# Shaping a nanobody against an integron gene cassette protein

A single cysteine lies within the site we are studying, among helices and loops that mix nonpolar side chains with charged ones. The target is a bacterial integron gene cassette protein, and the binder is a nanobody. All the structures and binding outcomes here come from computation, and none from experiment.

Target sequence: MTNFTSRELSKHERWVIAYEELVASLTDGFDMSIYEYTNDVSCRQRLEDERTEPGVQELWQRVELADSRLQEILRPTKRCIHGSYPPECFWYWGYPPNSPELESDLKAIDAL

Starting nanobody: QVQLVESGGGSVQAGGSLRLSCAASGKILNFFTVGWFRQAPGKEREGVAALSVFFDSTYYADSVKGRFTVSLDNAKNTVYLQMNSLKPEDTALYYCAAARRYNKRRLLPSSYDYWGQGTQVTVSA

A model of the two together, with the target as the first chain:
């Protein structure tokens, strides 16, 4: 099913779809910089920030499944790679394998 | 069929500002990404800025970071490119483009499905 149906998706549905698509794409690595990577993973932070909203709660099982898949992919970093978030925000404390430009950027900020 | 129409181009002196608009025949919230591209005479089309609607995030070429801002006005179904501190090097035909599906490379022209006809921006020294 494409996400281009005639029905307008809610904000929260778009964030969950984006997160699911991102996680699926990371199984093959990530071929861009830390700038693109942190911009993409921040969709998960937006879901966290609105965790208590009914629209997010309705979709939380999908978020949990995507979280489980992402945690299997990510390798740890020594520090938060975006802003100042605690390690519980695991999407900011890891990086996918097969990501040479991102790895170079992470070394430059002493996160590897 | 999706139609994209750019407007807001024109001539301006270096240091000036312009705001480009991209109107779509379909609902912009249904696109995964809307991007702005430019092409100067004799050069390849290059990505300038992109708004990922589904990620609710923005992406900029290094040459325009801090000077250009892409945004969406959902009520007007319009994407804008605010261009500040313009330089002669920004002179180009500017295109709006849209992607139907997740496109990882947001500043790559081949990752976009629909294109406008372009609006000319000319920046004089």
């Amino acid at each position: 099913m494409t996400n281009f149906t005639s029905r307008e998706l809610s904000k929260h549905e778009r964030w969950v779809i984006a997160y699911e698509e991102l996680v699926a794409s990371l199984t093959d690595g990530f071929d861009m910089s830390i700038y693109e990577y942190t911009n993409d993973v921040s969709c998960r932070q937006r879901l966290e920030d609105e965790r208590t909203e009914p629209g997010v709660q309705e979709l939380w099982q999908r978020v949990e499944l995507a979280d489980s898949r992402l945690q299997e992919i990510l390798r740890p970093t020594k520090r938060c790679i975006h802003g100042s978030y605690p390690p519980e925000c695991f999407w900011y404390w890891g990086y996918p394998p097969n990501s040479p430009e991102l790895e170079s950027d992470l070394k430059a900020i002493d996160a590897l | 069929q999706v139609q994209l129409v750019e407007s807001g181009g024109g001539s301006v002196q270096a240091g000036g500002s312009l705001r480009l608009s991209c109107a779509a025949s379909g609902k912009i919230l249904n696109f995964f990404t809307v991007g702005w591209f430019r092409q100067a005479p004799g050069k390849e089309r290059e990505g300038v800025a992109a708004l990922s609607v589904f990620f609710d995030s923005t992406y900029y070429a290094d040459s325009v970071k801090g000077r250009f801002t892409v945004s969406l006005d959902n009520a007007k179904n319009t994407v804008y490119l605010q261009m500040n501190s313009l330089k002669p090097e920004d002179t180009a035909l500017y295109y709006c483009a849209a992607a139907r599906r997740y496109n990882k490379r947001r500043l790559l022209p081949s990752s976009y499905d629909y294109w406008g006809q372009g609006t000319q921006v000319t920046v004089s020294a």

Numbering runs sequentially along each chain, without an antibody numbering scheme. Mutations are always in the binder, and each mutant is compared with the parent, the best design so far.

At the outset, the binder's CDR1 loop rests on target Arg14, Ala18 and Glu21. CDR2 places Phe55 against that cysteine, target Cys43, while the binder's CDR3 arginines pair with target Asp31 and Asp40.

## Lys27→Tyr and Asn30→Tyr

What do two tyrosines do for CDR1? Predicted affinity falls. Lys27 only grazes target Glu8, and Tyr27 finds no steady partner. Tyr30 turns the glancing contacts of Asn30 into packing on target Phe4, Arg7, Glu8 and Leu9, with hydrogen bonds to the backbone. Farther away, binder Lys65 leaves target Tyr35 and binder Arg105 leaves target Met32, which may outweigh the local gain.

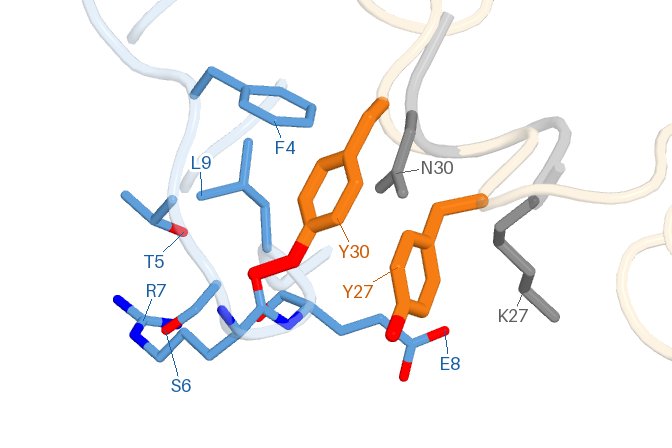
Asn30→Tyr and Lys27→Tyr near target Phe4, Arg7, Glu8 and Leu9, with old side chains gray, new ones orange and target residues blue. In every panel, a dashed line is a polar contact in that particular model; the text counts only contacts that most of the models share.

## Arg100→Pro, Tyr102→Leu and Lys104→Arg

How does CDR3 take these three mutations? The mutant is predicted to bind worse. Pro100 only brushes target Phe4, where the arginine packs. Leu102 keeps target Glu21 but lacks the tyrosine's reach to Leu22 and Ser25. Arg104 trades packing on target Phe30 and Met32 for hydrogen bonds to the backbone. Lost packing is a plausible cost at all three positions.

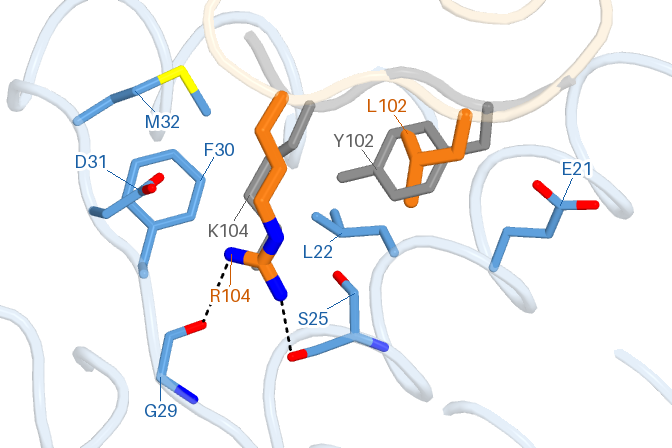
Lys104→Arg and Tyr102→Leu beside target Glu21, Leu22, Ser25, Phe30 and Met32.

## Leu29→Ile and Arg105→Phe

Suppose CDR1 takes a leucine isomer and CDR3 swaps a charge for a ring: what follows? Predicted affinity falls sharply. Ile29 keeps the leucine's contact with target Arg14 and adds Glu8. Phe105 lies against target Asp31 but cannot form the arginine's salt bridge, and it no longer packs on Met32. That lost charge pair is the likelier culprit.

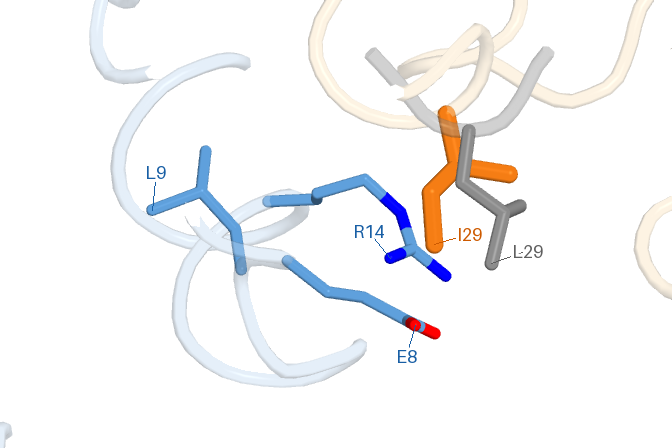
Leu29→Ile near target Glu8, Leu9 and Arg14.

## Phe32→Met, Phe55→Tyr and Tyr102→Lys

What if one aromatic residue changes in each CDR? This is predicted to be severely damaging, and no reliable pose emerges. In the parent, Phe32 covers target Ala18 and Glu21, Tyr102 covers Glu21, Leu22 and Ser25, and Phe55 nestles among Ala18, Leu22, Asp40 and Cys43. A hydroxyl may fit that last pocket poorly, but three anchors change at once.

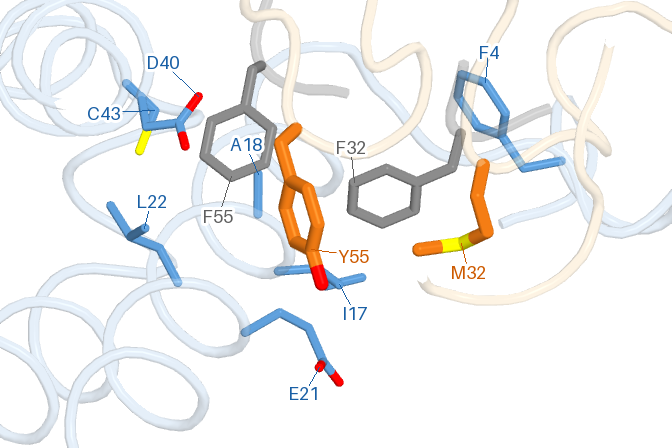
Phe55→Tyr and Phe32→Met with target Ala18, Glu21, Leu22, Asp40 and Cys43.

## Lys27→Arg, Phe55→Glu and Arg101→Ile

How does an acid in CDR2 fare alongside mutations in the other loops? The mutant is predicted to bind far more weakly, with no trustworthy placement. The parent's Lys27 and Arg101 only skim the target, so suspicion falls on Glu55, which would put a negative charge beside target Asp40 in a largely nonpolar pocket.

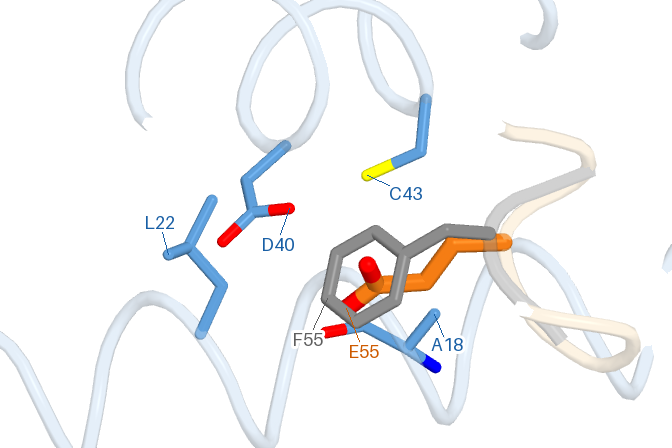
Phe55→Glu laid onto the parent's pose, near target Ala18, Leu22, Asp40 and Cys43.

## Val53→Pro, Tyr59→Met and Arg101→Met

And a proline and methionine in CDR2, with another methionine in CDR3? Predicted affinity falls steeply, and the pose is again uncertain. Val53 and Arg101 make only marginal contact in the parent, whereas Tyr59 packs on target Glu36 and Asn39 and hydrogen-bonds to Asp40. Losing its ring may matter, and proline could also distort the loop.

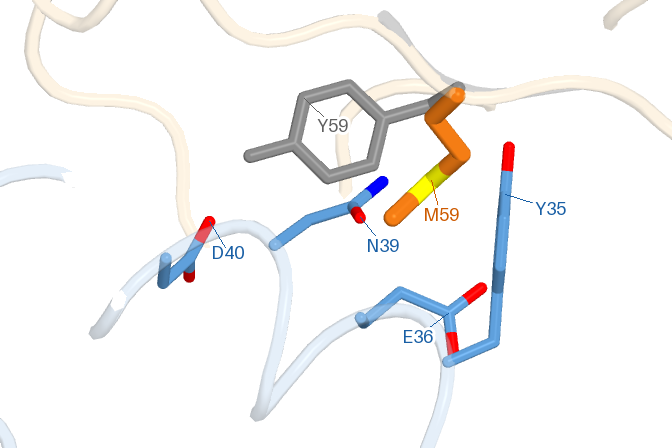
Tyr59→Met laid onto the parent's pose, beside target Tyr35, Glu36, Asn39 and Asp40.

## Asn30→Phe and Asp56→Gln

What comes of changing two peripheral residues in CDR1 and CDR2? The pair is predicted to weaken binding greatly. Phe30 packs on target Glu8, while Gln56 loses the aspartate's light touch on target Trp15 and Arg46. The nanobody shifts, carrying its Phe54 from target Leu9 and Ile17 toward Trp15 and Ala18. Even peripheral mutations, it seems, can move the central contacts.

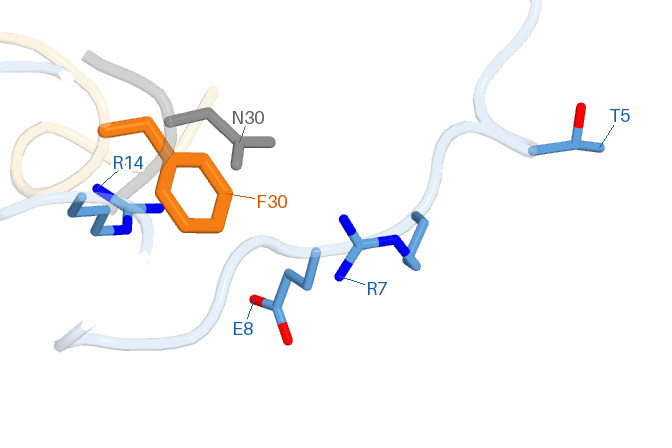
Asn30→Phe near target Thr5, Arg7, Glu8 and Arg14.

## Phe32→Met and Arg105→Tyr

What happens when CDR1 gives up a ring and CDR3 acquires one? The mutant is predicted to bind much worse, and its pose shifts. Met32 only grazes target Ala18 and loses Glu21. Tyr105 hovers by target Asp28 and Asp31 without the salt bridge or the packing on Met32. Either loss could be responsible.

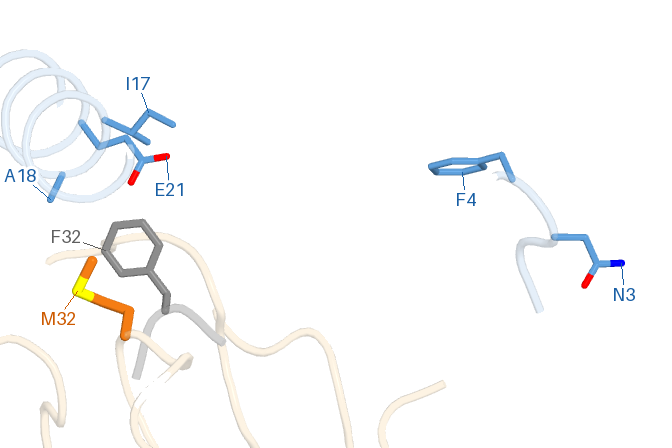
Phe32→Met beside target Ile17, Ala18 and Glu21.

## Phe54→Tyr and Asp56→Asn

How much do a hydroxyl and an amide matter in CDR2? They are predicted to be highly damaging. Tyr54 keeps target Arg14 and Ile17 but trades Leu9 for Ala18, and binder Phe55 loses target Leu22. Asn56 has no steady contact, perhaps because it lacks the aspartate's attraction to target Arg46.

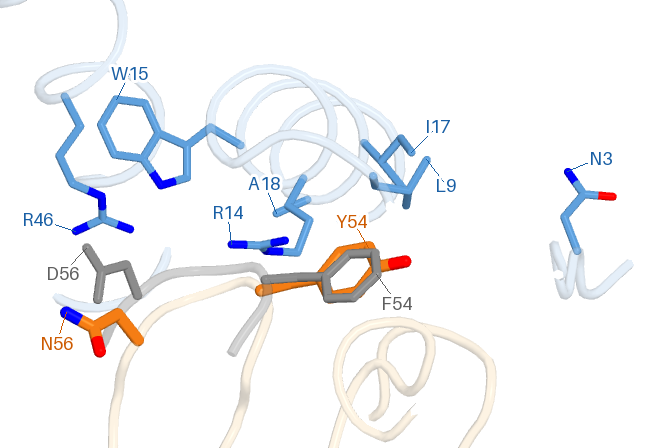
Phe54→Tyr and Asp56→Asn with target Leu9, Arg14, Ile17, Ala18 and Arg46.

## Phe55→Thr and Arg105→Ser

What about small hydroxyl-bearing residues in CDR2 and CDR3? Predicted affinity falls a long way, leaving no dependable pose. Threonine is probably too short and polar for the pocket by target Cys43, and serine has no charge to offer target Asp31.

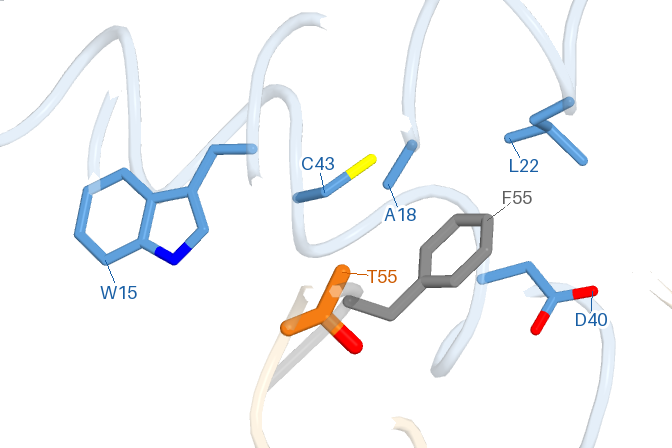
Phe55→Thr laid among target Trp15, Ala18, Leu22, Asp40 and Cys43.

## Leu29→Asp, Tyr59→Phe and Arg100→Tyr

Where does this set, with one mutation per CDR, leave us? It is predicted to bind better and becomes the parent. Asp29 only brushes target Arg14, Phe59 keeps target Glu36 but loses the hydrogen bond to Asp40, and Tyr100 lets go of target Phe4. The pose shifts, bringing binder Phe54 onto target Trp15 and Ala18. With every mutated position losing contact, the local changes do not explain the gain.

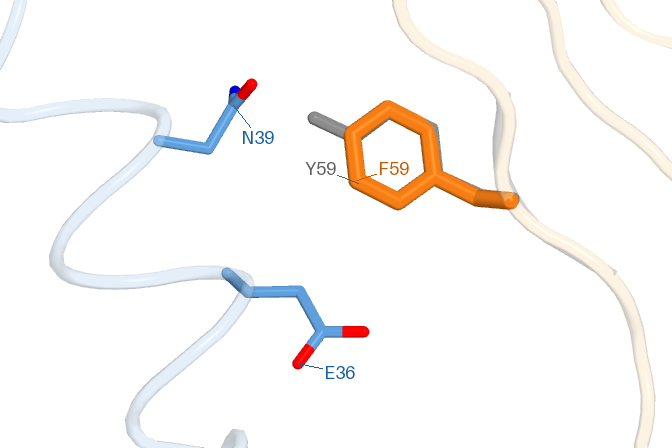
Tyr59→Phe beside target Glu36 and Asn39, with the old binder laid onto the new pose.

## Asp29→Leu and Thr33→Asp

What if CDR1 regains its leucine and takes an aspartate farther along? Predicted affinity rises, and both mutations are carried forward. Leu29 packs on target Glu8 and Arg14, binder Phe32 gains target Ile17 and Glu21, and binder Phe54 returns to target Leu9. Restored packing may be the reason. Neither threonine nor aspartate at position 33 holds a steady contact, so any effect there is probably indirect.

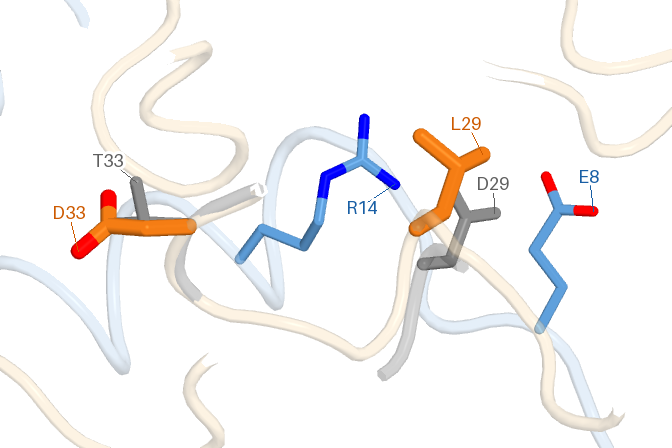
Asp29→Leu and Thr33→Asp with target Glu8 and Arg14, the old binder laid onto the new pose.

## Arg105→Ile and Arg106→Tyr

How does the new parent respond when these CDR3 neighbors become uncharged? It is predicted to bind far more weakly, and no convincing pose remains. The arginines form salt bridges with target Asp31 and Asp40, respectively, and neither replacement can balance those acids.

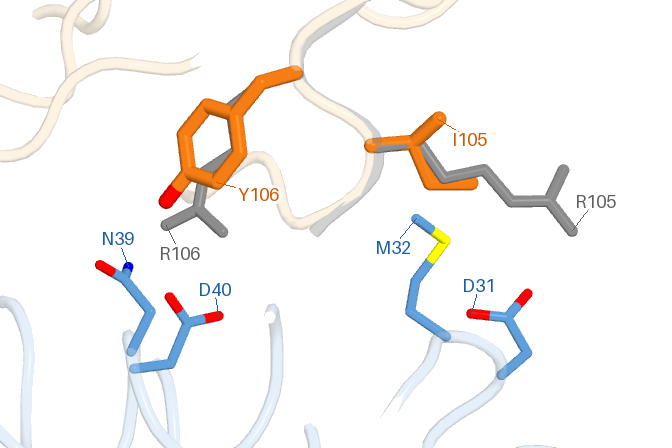
Arg105→Ile and Arg106→Tyr laid onto the parent's pose, near target Asp31, Met32, Asn39 and Asp40.

## Phe55→His, Tyr100→Ala and Arg105→Glu

What do histidine in CDR2 and alanine and glutamate in CDR3 bring? They are predicted to weaken binding drastically, and the placement is unreliable. Histidine makes the residue facing target Cys43 polar. Alanine removes a ring that, in this parent, packs on target Phe4. Glu105 would likely repel target Asp31.

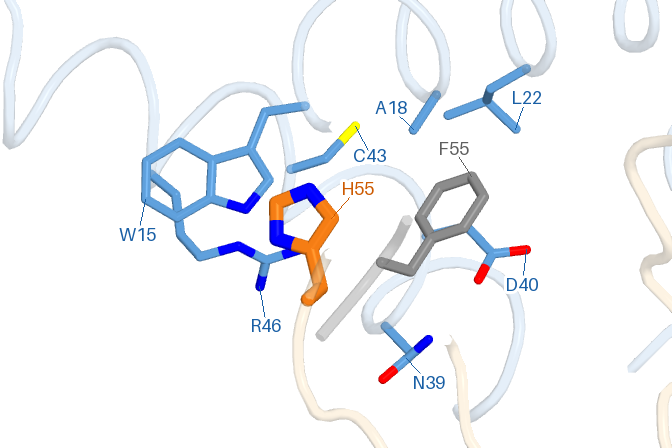
Phe55→His laid onto the parent's pose, among target Ala18, Leu22, Asp40, Cys43 and Arg46.

## Phe54→Leu, Asp56→Glu and Phe59→Gly

What if all three mutations fall in CDR2? Predicted affinity falls heavily. Leu54 keeps target Arg14 and reaches Ala18 and Arg46, but abandons Leu9 and Ile17. Glu56 loses the aspartate's hydrogen bond to target Trp15, so charge alone may not suffice there. Gly59 has no side chain to lay on target Asn39.

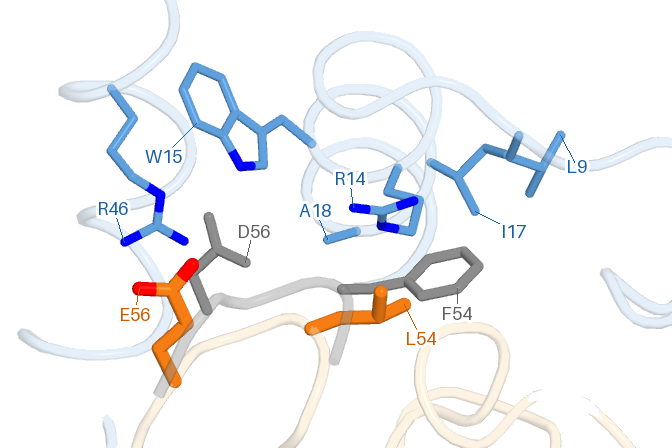
Phe54→Leu and Asp56→Glu with target Leu9, Arg14, Trp15, Ile17 and Arg46.

## Phe55→Met and Phe59→Tyr

What happens when these two CDR2 phenylalanines become methionine and tyrosine? The mutant is predicted to bind more tightly and takes over as parent. Met55 preserves the packing on target Ala18, Asp40 and Cys43 and the backbone hydrogen bond to Arg46, suggesting that this pocket needs nonpolar bulk more than a ring. Tyr59 regains target Glu36 and the hydrogen bond to Asp40, while framework residues Tyr60 and Lys65 re-engage target Tyr35. The two mutations' contributions cannot be separated.

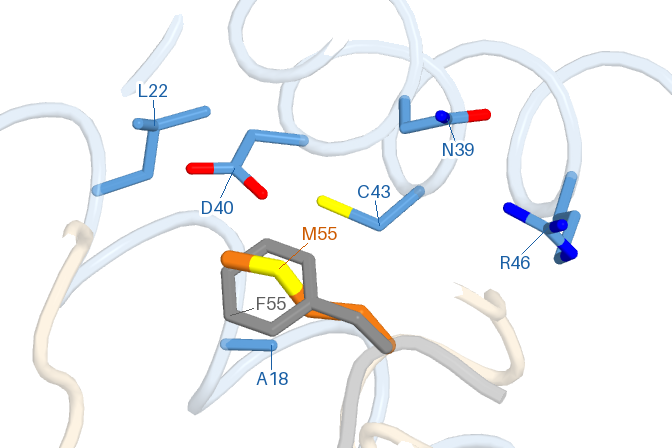
Phe55→Met among target Ala18, Leu22, Asp40, Cys43 and Arg46.

## Asp56→Gly, Ser57→Asn and Lys104→Arg

How do two CDR2 mutations combine with a longer basic residue in CDR3? The mutant is predicted to bind worse. Asn57 goes beyond the serine's faint contacts, hydrogen-bonding to target Asn39, Ser42 and Arg46, and Arg104 adds a salt bridge to target Asp31. However, Gly56 gives up the aspartate's hold on target Arg46, binder Tyr102 loses its hydrogen bond to target Asp40, and binder Arg105 leaves target Met32. The new polar contacts apparently fail to repay those losses.

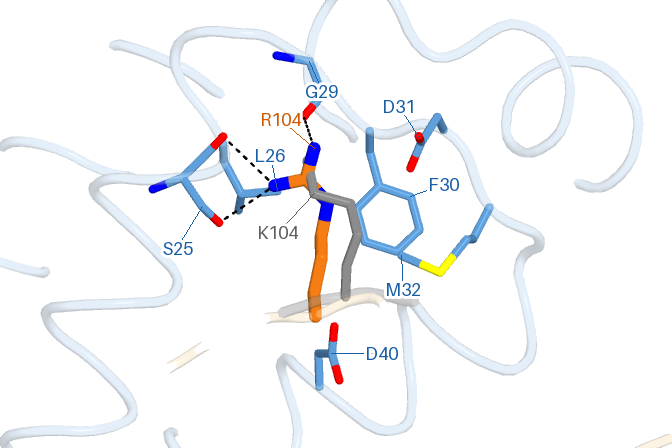
Lys104→Arg near target Ser25, Gly29, Phe30, Asp31 and Met32.

## The resulting design

The best design overall carries Thr33→Asp, Phe55→Met and Arg100→Tyr, with Leu29 and Tyr59 restored. It is predicted to bind far better than the starting nanobody, through a confidently modelled interface.

Final nanobody: QVQLVESGGGSVQAGGSLRLSCAASGKILNFFDVGWFRQAPGKEREGVAALSVFMDSTYYADSVKGRFTVSLDNAKNTVYLQMNSLKPEDTALYYCAAAYRYNKRRLLPSSYDYWGQGTQVTVSA

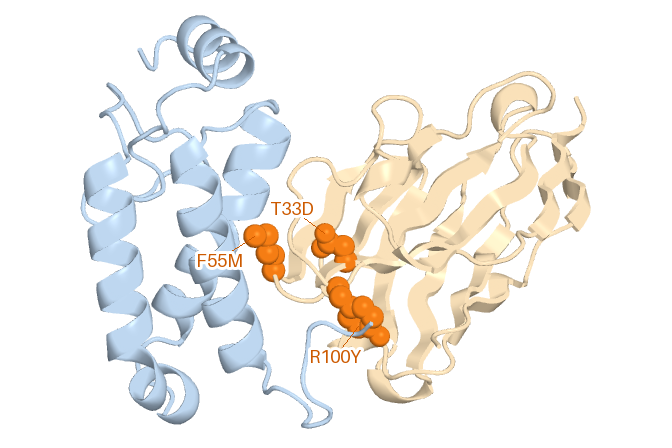
The final complex, with the target pale blue, the binder pale orange and side chains that differ from the start as orange spheres.

## What the target wants from a binder

Because mutations always come in groups, each preference is an inference. The predictions favor nonpolar packing on the target's helices: binder Leu29 on Arg14, Phe32 on Ala18 and Glu21, and Phe54 on Leu9, Arg14 and Ile17. For the pocket by target Cys43, they favor methionine or phenylalanine at binder position 55.

Around that core, they favor a ring at binder position 59, with tyrosine able to hydrogen-bond to target Asp40, and Tyr102 across target Glu21, Leu22 and Ser25. Binder Asp56 suits target Arg46, Lys104 lies along target Phe30 and Met32, and binder Arg105 and Arg106 pair with target Asp31 and Asp40.

The predictions argue against polar or charged residues at binder position 55, rings at 30, and replacing Asp56 or Arg105. They also discourage adding contacts at the expense of those already holding the nanobody in place.